User: The target is a ubiquitin-like protease family profile domain-containing protein from Triticinae, possibly just one domain of it: MKELKATKVIQCEATYVDLGDLAESVRPNGKMSTNVVACGIDYINKHMDMSPDKTIMHYSVTCKIWDDDFHHKIMRKNFAQHGQFKLTLKKYVLFPMFQELAPHDPHDKCGHHYAICLNLKNQRFEVLDSMRSAADAYLTSHAEFFINNVKETWNRHYENSKVQIRHFPIEYVETTNQGNTTDCGFHMLEYLAKWEGRLVPAVTAATVVELRKFYTWNWLTNEDFNKRSGGREFMEEAVKKVIKKYK

The starting design is a 91-residue minibinder: GVAEYEKYIELAFWVFIKFVNYMLMDDDEVSPEERAELKRELREEFTFLIGELEDVLDENGDEGDSDEERKLHKEAKRLLKLAKEAREALN

Predicted structure:
Amino acid sequence: MKELKATKVIQCEATYVDLGDLAESVRPNGKMSTNVVACGIDYINKHMDMSPDKTIMHYSVTCKIWDDDFHHKIMRKNFAQHGQFKLTLKKYVLFPMFQELAPHDPHDKCGHHYAICLNLKNQRFEVLDSMRSAADAYLTSHAEFFINNVKETWNRHYENSKVQIRHFPIEYVETTNQGNTTDCGFHMLEYLAKWEGRLVPAVTAATVVELRKFYTWNWLTNEDFNKRSGGREFMEEAVKKVIKKYK
Amino acid sequence: GVAEYEKYIELAFWVFIKFVNYMLMDDDEVSPEERAELKRELREEFTFLIGELEDVLDENGDEGDSDEERKLHKEAKRLLKLAKEAREALN
């Protein structure tokens, strides 16, 4: 049965989601793992209509900025002036964030998902967190470190651009509190999909229920998205296997 | 129609994912009380799902008007049988 939990049921780009992570992420009050959130980011980028003025970065870009690894091919492709996306022509560049809440404990991987927007139109950074505010020093330290690294990466890749971001202030956007400890991934995905500098998306418990159902269906069964074919058939076989275990 | 079948097929996979997760939980991941409550809730979800699948199959009891409806009808029948077996496994 542990082998069944580890079975990869979704593949999108370089992201794999196993059955255990998917099941935990879609059950009531289940928390999204980072792999499931990455799957959601890929889905938004590829299968939802987005403004051409907006870029949503993958977690891999966030990680390379955090590590100050600006030479990496991912940074040249996704961040550099001459890469696939010329960021100076964008209004909004969104970064998915994940903060470990117990980094000193290697057995506690619990964390919190939030978003940071580089708002080139209004010349500021925006922090969107569904639980915390500027009063939370753990949030502000994490966000400021990343934002400073974004500014340094920009200096290295956009030194000669008329668009400069070093002076941009940080705004902690007022959001509706998620009301629990489990829904931050859903709130973050809604921020990534819908944030354009104003009008925070309303995410309620009812919205989260519908998103859990929507993701289950679309990620498993959409052949243009899920590169692992036969998602429906796999789920039927998984059900049969667990029934057989109790016969 | 197609939309009715897709609605309840989607519900079936939603319940099936929760069923698989329940069956794969180790005894030390939840208390006996939590496990019993999860089991009760899941049985209720299967009972609802079975009823809805039976209703949509009865309302569309002929094979359907198109190849797509015929395929969804067969899928719904297959999922109904599997849902009944899964609920029995929770007894």
């Amino acid at each position: 049965m542990k082998e069944l939990k580890a079975t990869k049921v979704i593949q999108c780009e370089a992201t794999y989601v196993d059955l255990g992570d998917l099941a935990e992420s879609v059950r009531p009050n289940g928390k999204m793992s980072t792999n499931v959130v990455a799957c959601g980011i890929d889905y938004i980028n590829k299968h939802m209509d987005m403004s051409p003025d907006k870029t949503i970065m993958h977690y891999s870009v966030t990680c390379k900025i955090w590590d100050d690894d600006f030479h990496h091919k991912i940074m040249r492709k996704n961040f550099a002036q001459h890469g696939q996306f010329k960021l100076t022509l964008k209004k909004y560049v969104l970064f998915p964030m994940f903060q470990e809440l117990a980094p000193h404990d290697p057995h506690d991987k619990c964390g919190h998902h939030y978003a940071i927007c580089l708002n080139l139109k209004n010349q500021r950074f925006e922090v969107l967190d569904s639980m915390r505010s500027a009063a939370d020093a753990y949030l502000t330290s994490h966000a400021e470190f990343f934002i400073n690294n974004v500014k340094e990466t920009w200096n290295r890749h956009y030194e000669n651009s008329k668009v400069q971001i070093r002076h941009f202030p940080i705004e902690y956007v007022e959001t509706t509190n998620q009301g629990n400890t489990t829904d931050c991934g859903f709130h973050m995905l809604e921020y990534l999909a819908k944030w354009e500098g104003r009008l925070v998306p309303a995410v309620t418990a009812a919205t989260v229920v519908e998103l859990r159902k929507f993701y289950t269906w679309n990620w498993l069964t959409n052949e243009d998205f899920n590169k692992r074919s036969g998602g429906r058939e796999f789920m039927e076989e998984a059900v049969k296997k667990v029934i057989k275990k109790y016969k | 129609g197609v939309a009715e079948y897709e609605k309840y097929i989607e519900l079936a996979f939603w319940v099936f994912i929760k069923f698989v997760n329940y069956m794969l939980m180790d005894d030390d991941e939840v208390s006996p009380e939590e496990r019993a409550e999860l089991k009760r809730e899941l049985r209720e979800e299967f009972t609802f799902l079975i009823g809805e699948l039976e209703d949509v199959l009865d309302e569309n009891g002929d094979e359907g008007d198109s190849d797509e409806e015929r395929k969804l009808h067969k899928e719904a029948k297959r999922l109904l049988k599997l849902a009944k077996e899964a609920r029995e496994a929770l007894n």

Where do they meet?

Model: Binder helix 1 lies along a largely helical target surface, from Trp217 across Met235, Val239 and Val242 to Leu4 and Lys5. Binder helix 3 adds contacts around target Glu236 and Ile243. All structures and outcomes here are computed, and none is backed by experiment. Each trial is compared with the parent, the best design so far.

User: What happens with p.Phe16Leu/p.Arg78Met/p.Leu82Gln?

Model: The combination is predicted to be damaging. In the binder, Leu16 still touches target Val239, but Met78 cannot keep arginine's salt bridge to target Glu236. Gln82 gains a hydrogen bond to that glutamate's backbone while losing target Lys240. Lost charge pairing and thinner packing may both contribute.

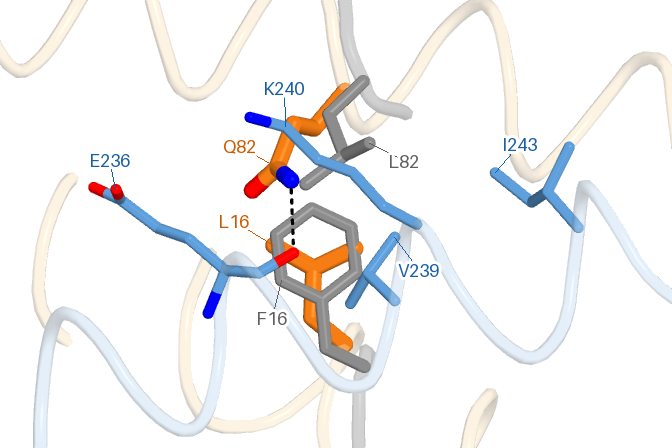
Binder p.Leu82Gln and p.Phe16Leu near target Glu236, Val239 and Lys240, with old side chains gray, new ones orange and target residues blue. Only one of the repeated predictions is pictured each time, with dashes for its possible hydrogen bonds; the text follows the consensus of the predictions, so the two can differ.

User: And p.Phe13Asp/p.Ala89Trp?

Model: This is predicted to be severely damaging, leaving no reliable placement for the binder. Its Phe13 rests on target Arg232, Met235 and Glu236, and its Ala89 on target Ile243. Either swapping that ring for a charge or crowding the alanine's site could be responsible.

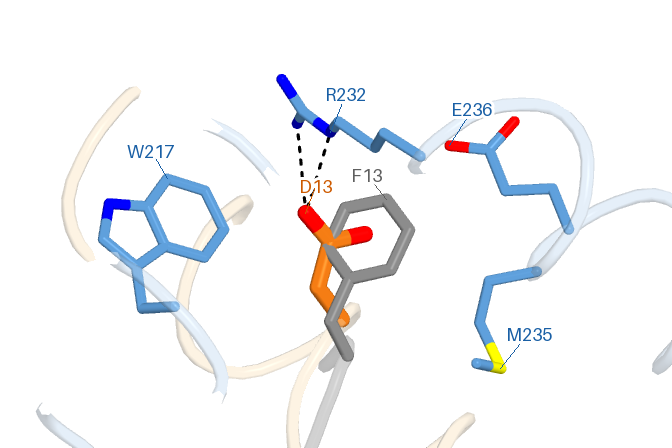
Binder p.Phe13Asp beside target Arg232, Met235 and Glu236.

User: What about p.Ile17Val alone?

Model: It is predicted to be tolerated, with essentially no change. The shorter side chain loses target Thr216 but keeps Ala23, Val26 and Met235, which apparently suffices here. The parent stays.

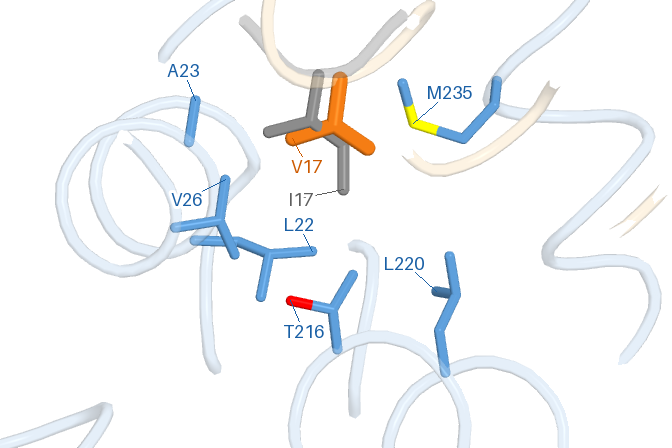
Binder p.Ile17Val among target Ala23, Val26, Thr216 and Met235.

User: How does p.Phe13Met/p.Trp14Arg/p.Asn21Ile fare?

Model: The set is predicted to be advantageous and becomes the parent. The binder shifts: its Met13 trades target Glu236 for Trp217, and its Arg14 also lies against Trp217, leaving the old tryptophan's site by target Val26 and Lys213. Binder Ile21 extends asparagine's contact with target Ala23 to Val26 and Arg27, plausibly suiting this partly nonpolar patch. Binder Ile17 now reaches target Trp217 and Leu220. No single substitution can be credited.

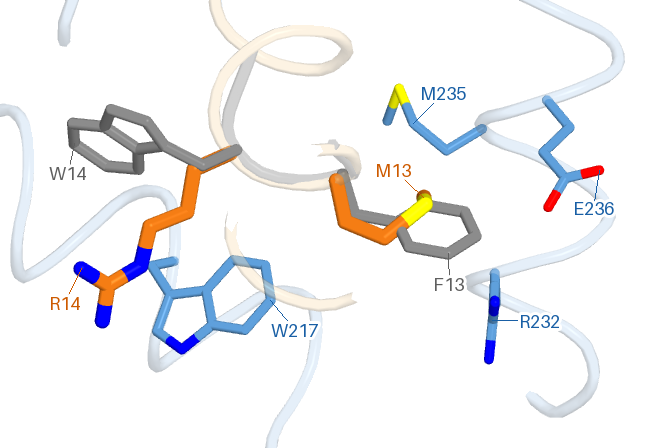
Binder p.Phe13Met and p.Trp14Arg near target Trp217, Arg232 and Met235, with the old binder laid onto the new pose.

User: Next is p.Arg14Asp/p.Phe19Met/p.Leu82Tyr.

Model: Heavy damage is predicted, and no dependable pose emerges. In the parent, binder Arg14 covers target Trp217, while binder Phe19 and Leu82 meet target Val239 and its neighbours. All three contacts change at once, so the cause is unresolved.

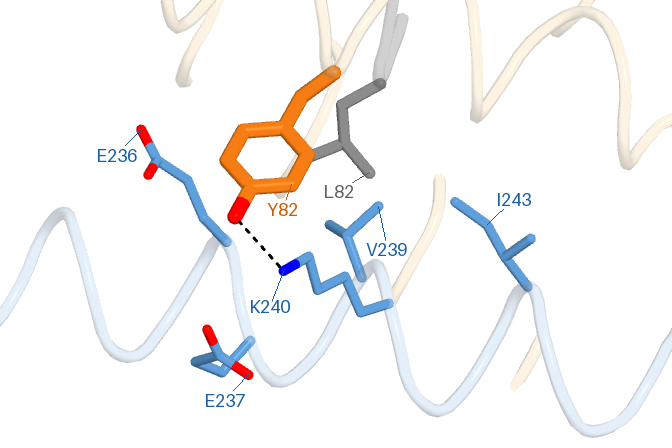
Binder p.Leu82Tyr near target Glu236, Val239 and Lys240.

User: What does p.Leu24His do?

Model: It is predicted to be strongly damaging. Binder Leu24 nestles among target Met1, Leu4, Lys5, Leu19 and Ala23. Histidine loses the last two and the backbone hydrogen bond to Lys5, suggesting that a flat, polar ring fits this pocket poorly.

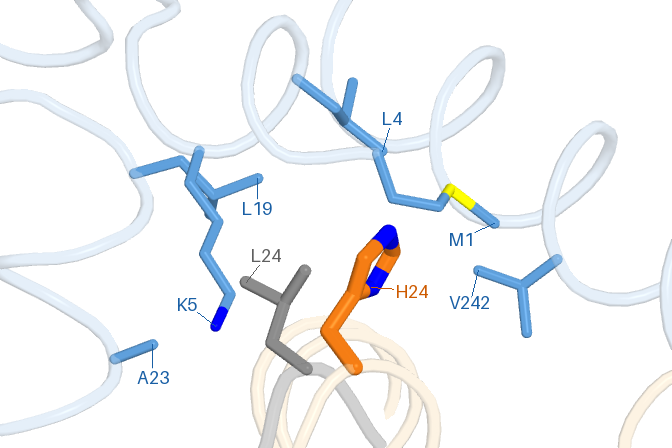
Binder p.Leu24His among target Met1, Leu4, Lys5, Leu19 and Ala23.

User: And p.Ile17Val/p.Leu79Trp/p.Leu82Arg?

Model: Together they are predicted to be very damaging. Binder Val17 keeps target Met235 but loses Trp217 and Leu220, so its earlier tolerance may not carry over. Binder Trp79 touches target Glu236 as leucine does. Binder Arg82 gives up target Glu236 and Val239 and sits near Lys240, where repulsion is possible.

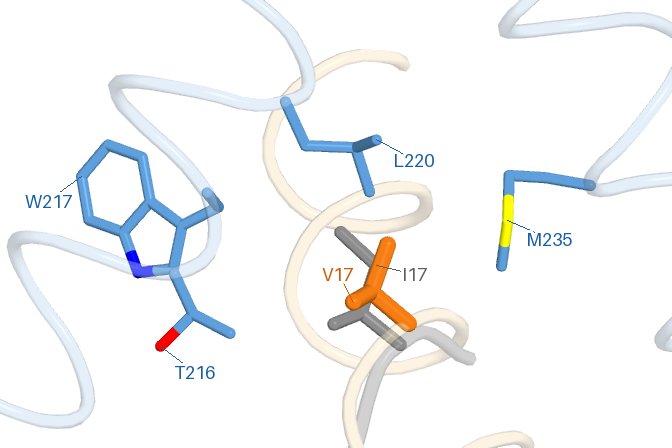
Binder p.Ile17Val near target Trp217, Leu220 and Met235.

User: How about p.Arg14Ser/p.Met25Gln/p.Glu75Asp?

Model: These are predicted to be damaging. Binder Ser14 still meets target Trp217, but binder Gln25 only grazes target Arg27, which methionine lies against. Binder Asp75 loses glutamate's salt bridge to target Arg232, perhaps for lack of reach.

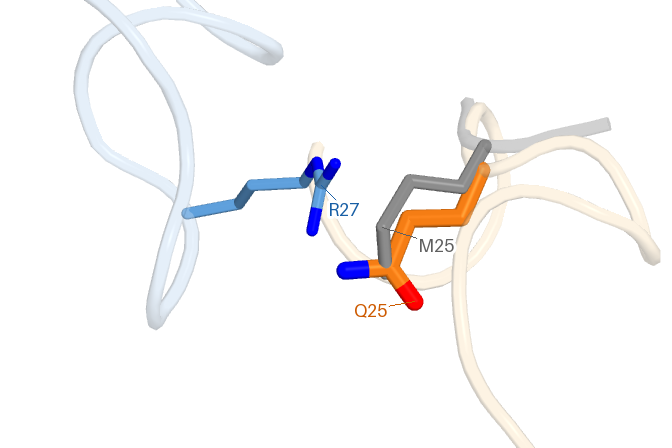
Binder p.Met25Gln beside target Arg27.

User: What comes of p.Met13Tyr/p.Ala36Glu?

Model: The pair is predicted to be advantageous, and both are carried forward. Binder Tyr13 keeps target Arg232 and, in place of methionine's contacts with Trp217 and Met235, meets Glu236 and hydrogen-bonds to it. Binder position 36 has no lasting target contact before or after, though new salt bridges join binder Glu29 to target Lys5 and binder Glu34 to target Arg27. Tyrosine offers the more direct explanation, but its effect is not isolated.

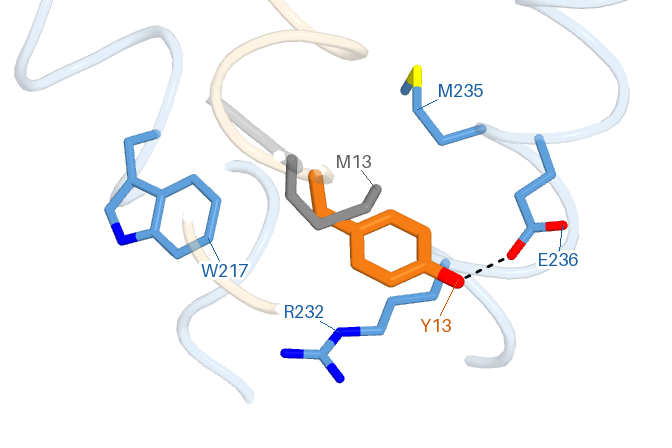
Binder p.Met13Tyr near target Trp217, Arg232, Met235 and Glu236.

User: What about p.Glu34Arg?

Model: This reversal is predicted to be highly damaging. The binder's salt bridge to target Arg27 disappears, and Arg34 finds no stable partner. That target arginine probably favors an acidic neighbour.

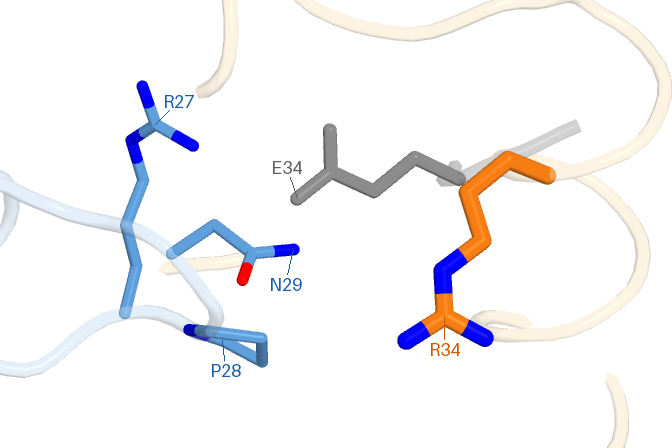
Binder p.Glu34Arg near target Arg27, Pro28 and Asn29.

User: And p.Leu24Phe/p.Asp26Tyr/p.Ala89Val?

Model: The prediction is that they are severely damaging. Binder Phe24 keeps only Met1 of leucine's target pocket, also touching Val242. Binder Tyr26 exchanges aspartate's salt bridges to target Lys5 and Lys245 for contact with Val26, Arg27 and Pro28. Binder Val89 adds target Tyr246 to Ile243, but the new contacts apparently fail to compensate.

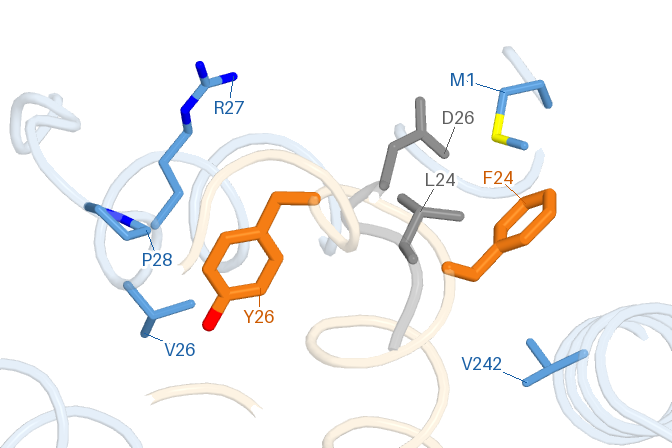
Binder p.Leu24Phe and p.Asp26Tyr near target Met1, Arg27 and Val242, with the old binder laid onto the new pose.

User: What follows from p.Phe19Val/p.Asp26Asn?

Model: This pair is predicted to be strongly damaging. Binder Phe19 spans target Val239, Val242 and Ile243, whereas valine scarcely reaches the first two. Neutral binder Asn26 loses both lysine salt bridges. Either loss could matter.

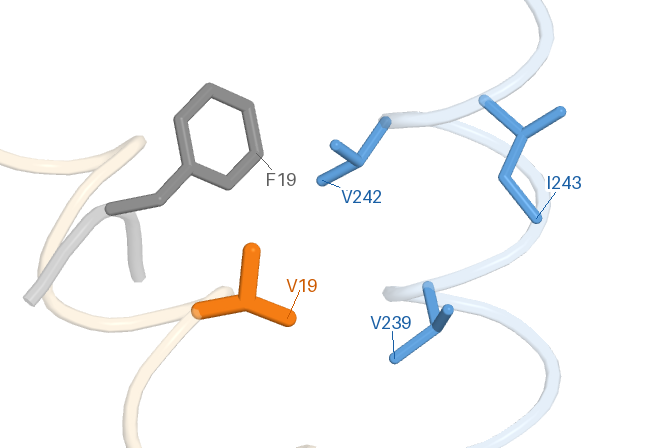
Binder p.Phe19Val facing target Val239, Val242 and Ile243.

User: How does p.Glu10Lys do?

Model: It is predicted to be very damaging. Binder Lys10 lies on target Trp217 just as glutamate does, so its own contacts do not explain the result. Elsewhere, binder Ile17 loses Trp217 and binder Arg35 loses its hydrogen bond to target Tyr246.

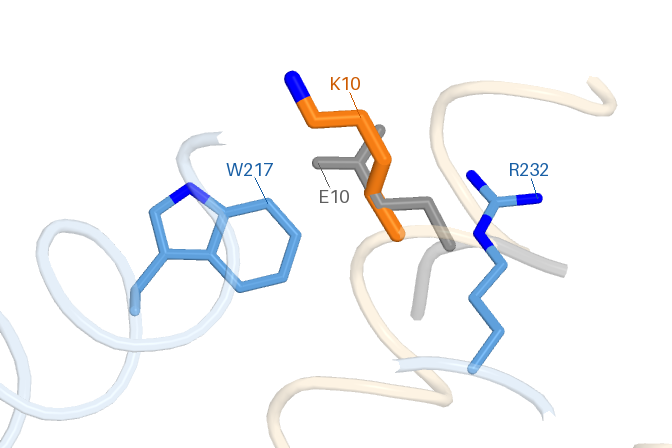
Binder p.Glu10Lys near target Trp217 and Arg232.

User: And p.Glu10Arg/p.Tyr22Lys/p.Met23Arg?

Model: The trio is predicted to be damaging. The binder shifts, its Arg10 leaving target Trp217 to pair with Glu223. Binder Lys22 loses tyrosine's contact with target Pro28. Binder Arg23 keeps target Val242 and Tyr246 but loses a backbone hydrogen bond and approaches the like-charged Lys245. Binder Arg14 and Ile17 also leave Trp217, possibly adding to the cost.

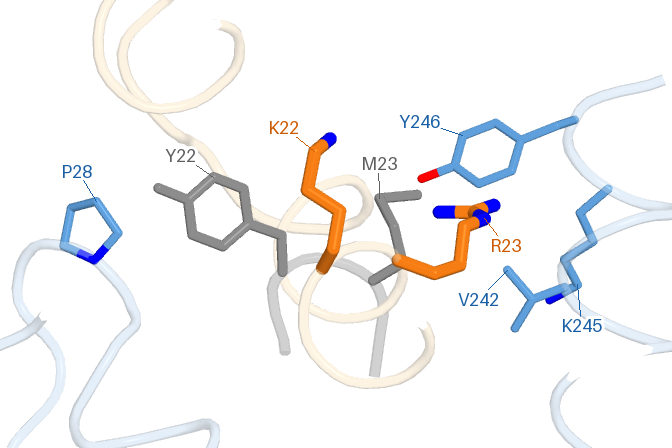
Binder p.Met23Arg and p.Tyr22Lys near target Pro28, Val242, Lys245 and Tyr246.

User: What does p.Met25Pro do?

Model: Proline is predicted to be advantageous and joins the parent. Like methionine, binder Pro25 touches target Arg27 and makes a backbone hydrogen bond to target Tyr246. With contacts unchanged, one possible reason is that it stiffens the loop after helix 1 in a suitable shape.

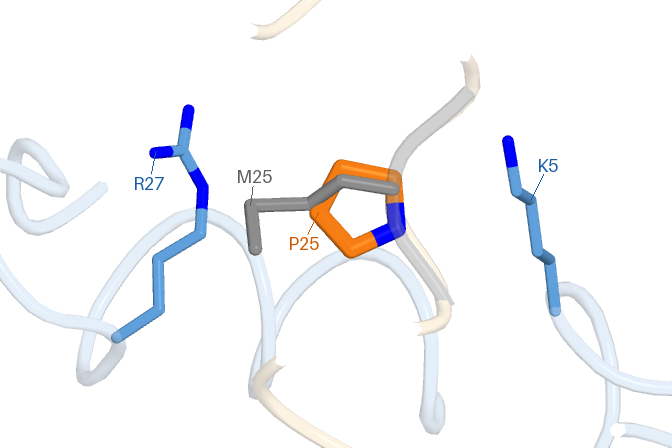
Binder p.Met25Pro near target Lys5 and Arg27.

User: What about p.Leu24Phe by itself?

Model: It is predicted to be highly damaging. Binder Phe24 keeps most of the pocket, swaps target Ala23 for Gly20 and gains a backbone hydrogen bond to target Lys245. However, binder Met23 loses target Val242 and binder Pro25 loses target Arg27, suggesting that the ring displaces its neighbours.

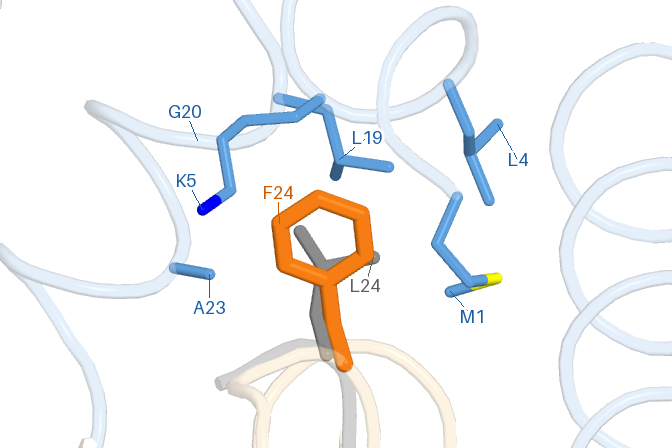
Binder p.Leu24Phe among target Leu4, Leu19, Gly20 and Ala23.

User: And p.Ile17Val/p.Leu24Trp?

Model: This combination is predicted to be severely damaging. Both binder residues keep their partners, Val17 adding target Thr216 and Trp24 adding target Gly20 and a backbone hydrogen bond to Lys245. Yet binder Asp26 and Glu29 lose their salt bridges to target Lys5. Bulk at position 24 is a plausible cause, though valine may contribute.

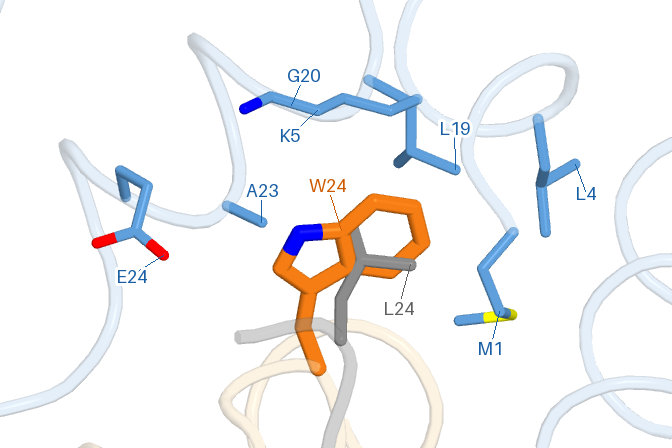
Binder p.Leu24Trp among target Leu4, Lys5, Leu19 and Gly20.

User: Which design is best overall?

Model: The one carrying p.Phe13Tyr/p.Trp14Arg/p.Asn21Ile/p.Met25Pro/p.Ala36Glu, predicted to be far better than the start, with a confidently modelled interface: GVAEYEKYIELAYRVFIKFVIYMLPDDDEVSPEEREELKRELREEFTFLIGELEDVLDENGDEGDSDEERKLHKEAKRLLKLAKEAREALN

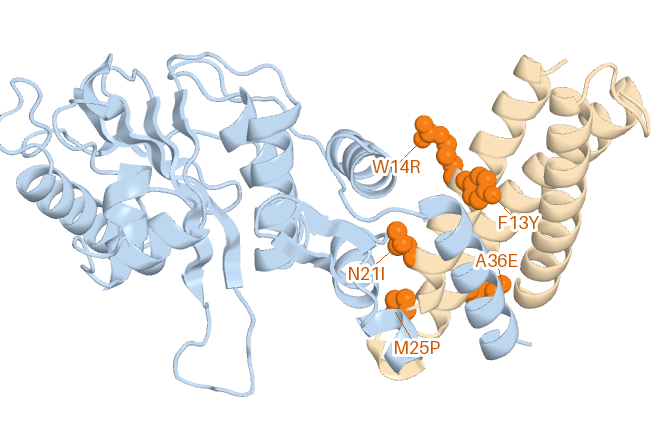
The final complex, with the target pale blue, the binder pale orange and side chains that differ from the start as orange spheres.

User: So what does this target want from a binder?

Model: The predictions favor a nonpolar face on binder helix 1: Ile17 against target Trp217, Leu220 and Met235, Phe19 and Val20 against target Val239 and Val242, and Ile21 by target Ala23 and Val26. Leucine suits binder position 24, where every ring tried fares much worse. Binder Tyr13 and Arg14 flank target Trp217, though their support, like Ile21's, comes from combined substitutions.

Around that core, they favor binder Pro25 in the loop, Glu10 rather than a basic residue, and complementary charges: binder Glu34 for target Arg27, binder Asp26 and Glu29 for target Lys5, and binder Arg78 for target Glu236.

They disfavor reversing the charge at binder position 10 or 34. Less certainly, they argue against shrinking binder Phe19, neutralizing Asp26, replacing Leu82, or placing positive charges beside target Lys240 and Lys245.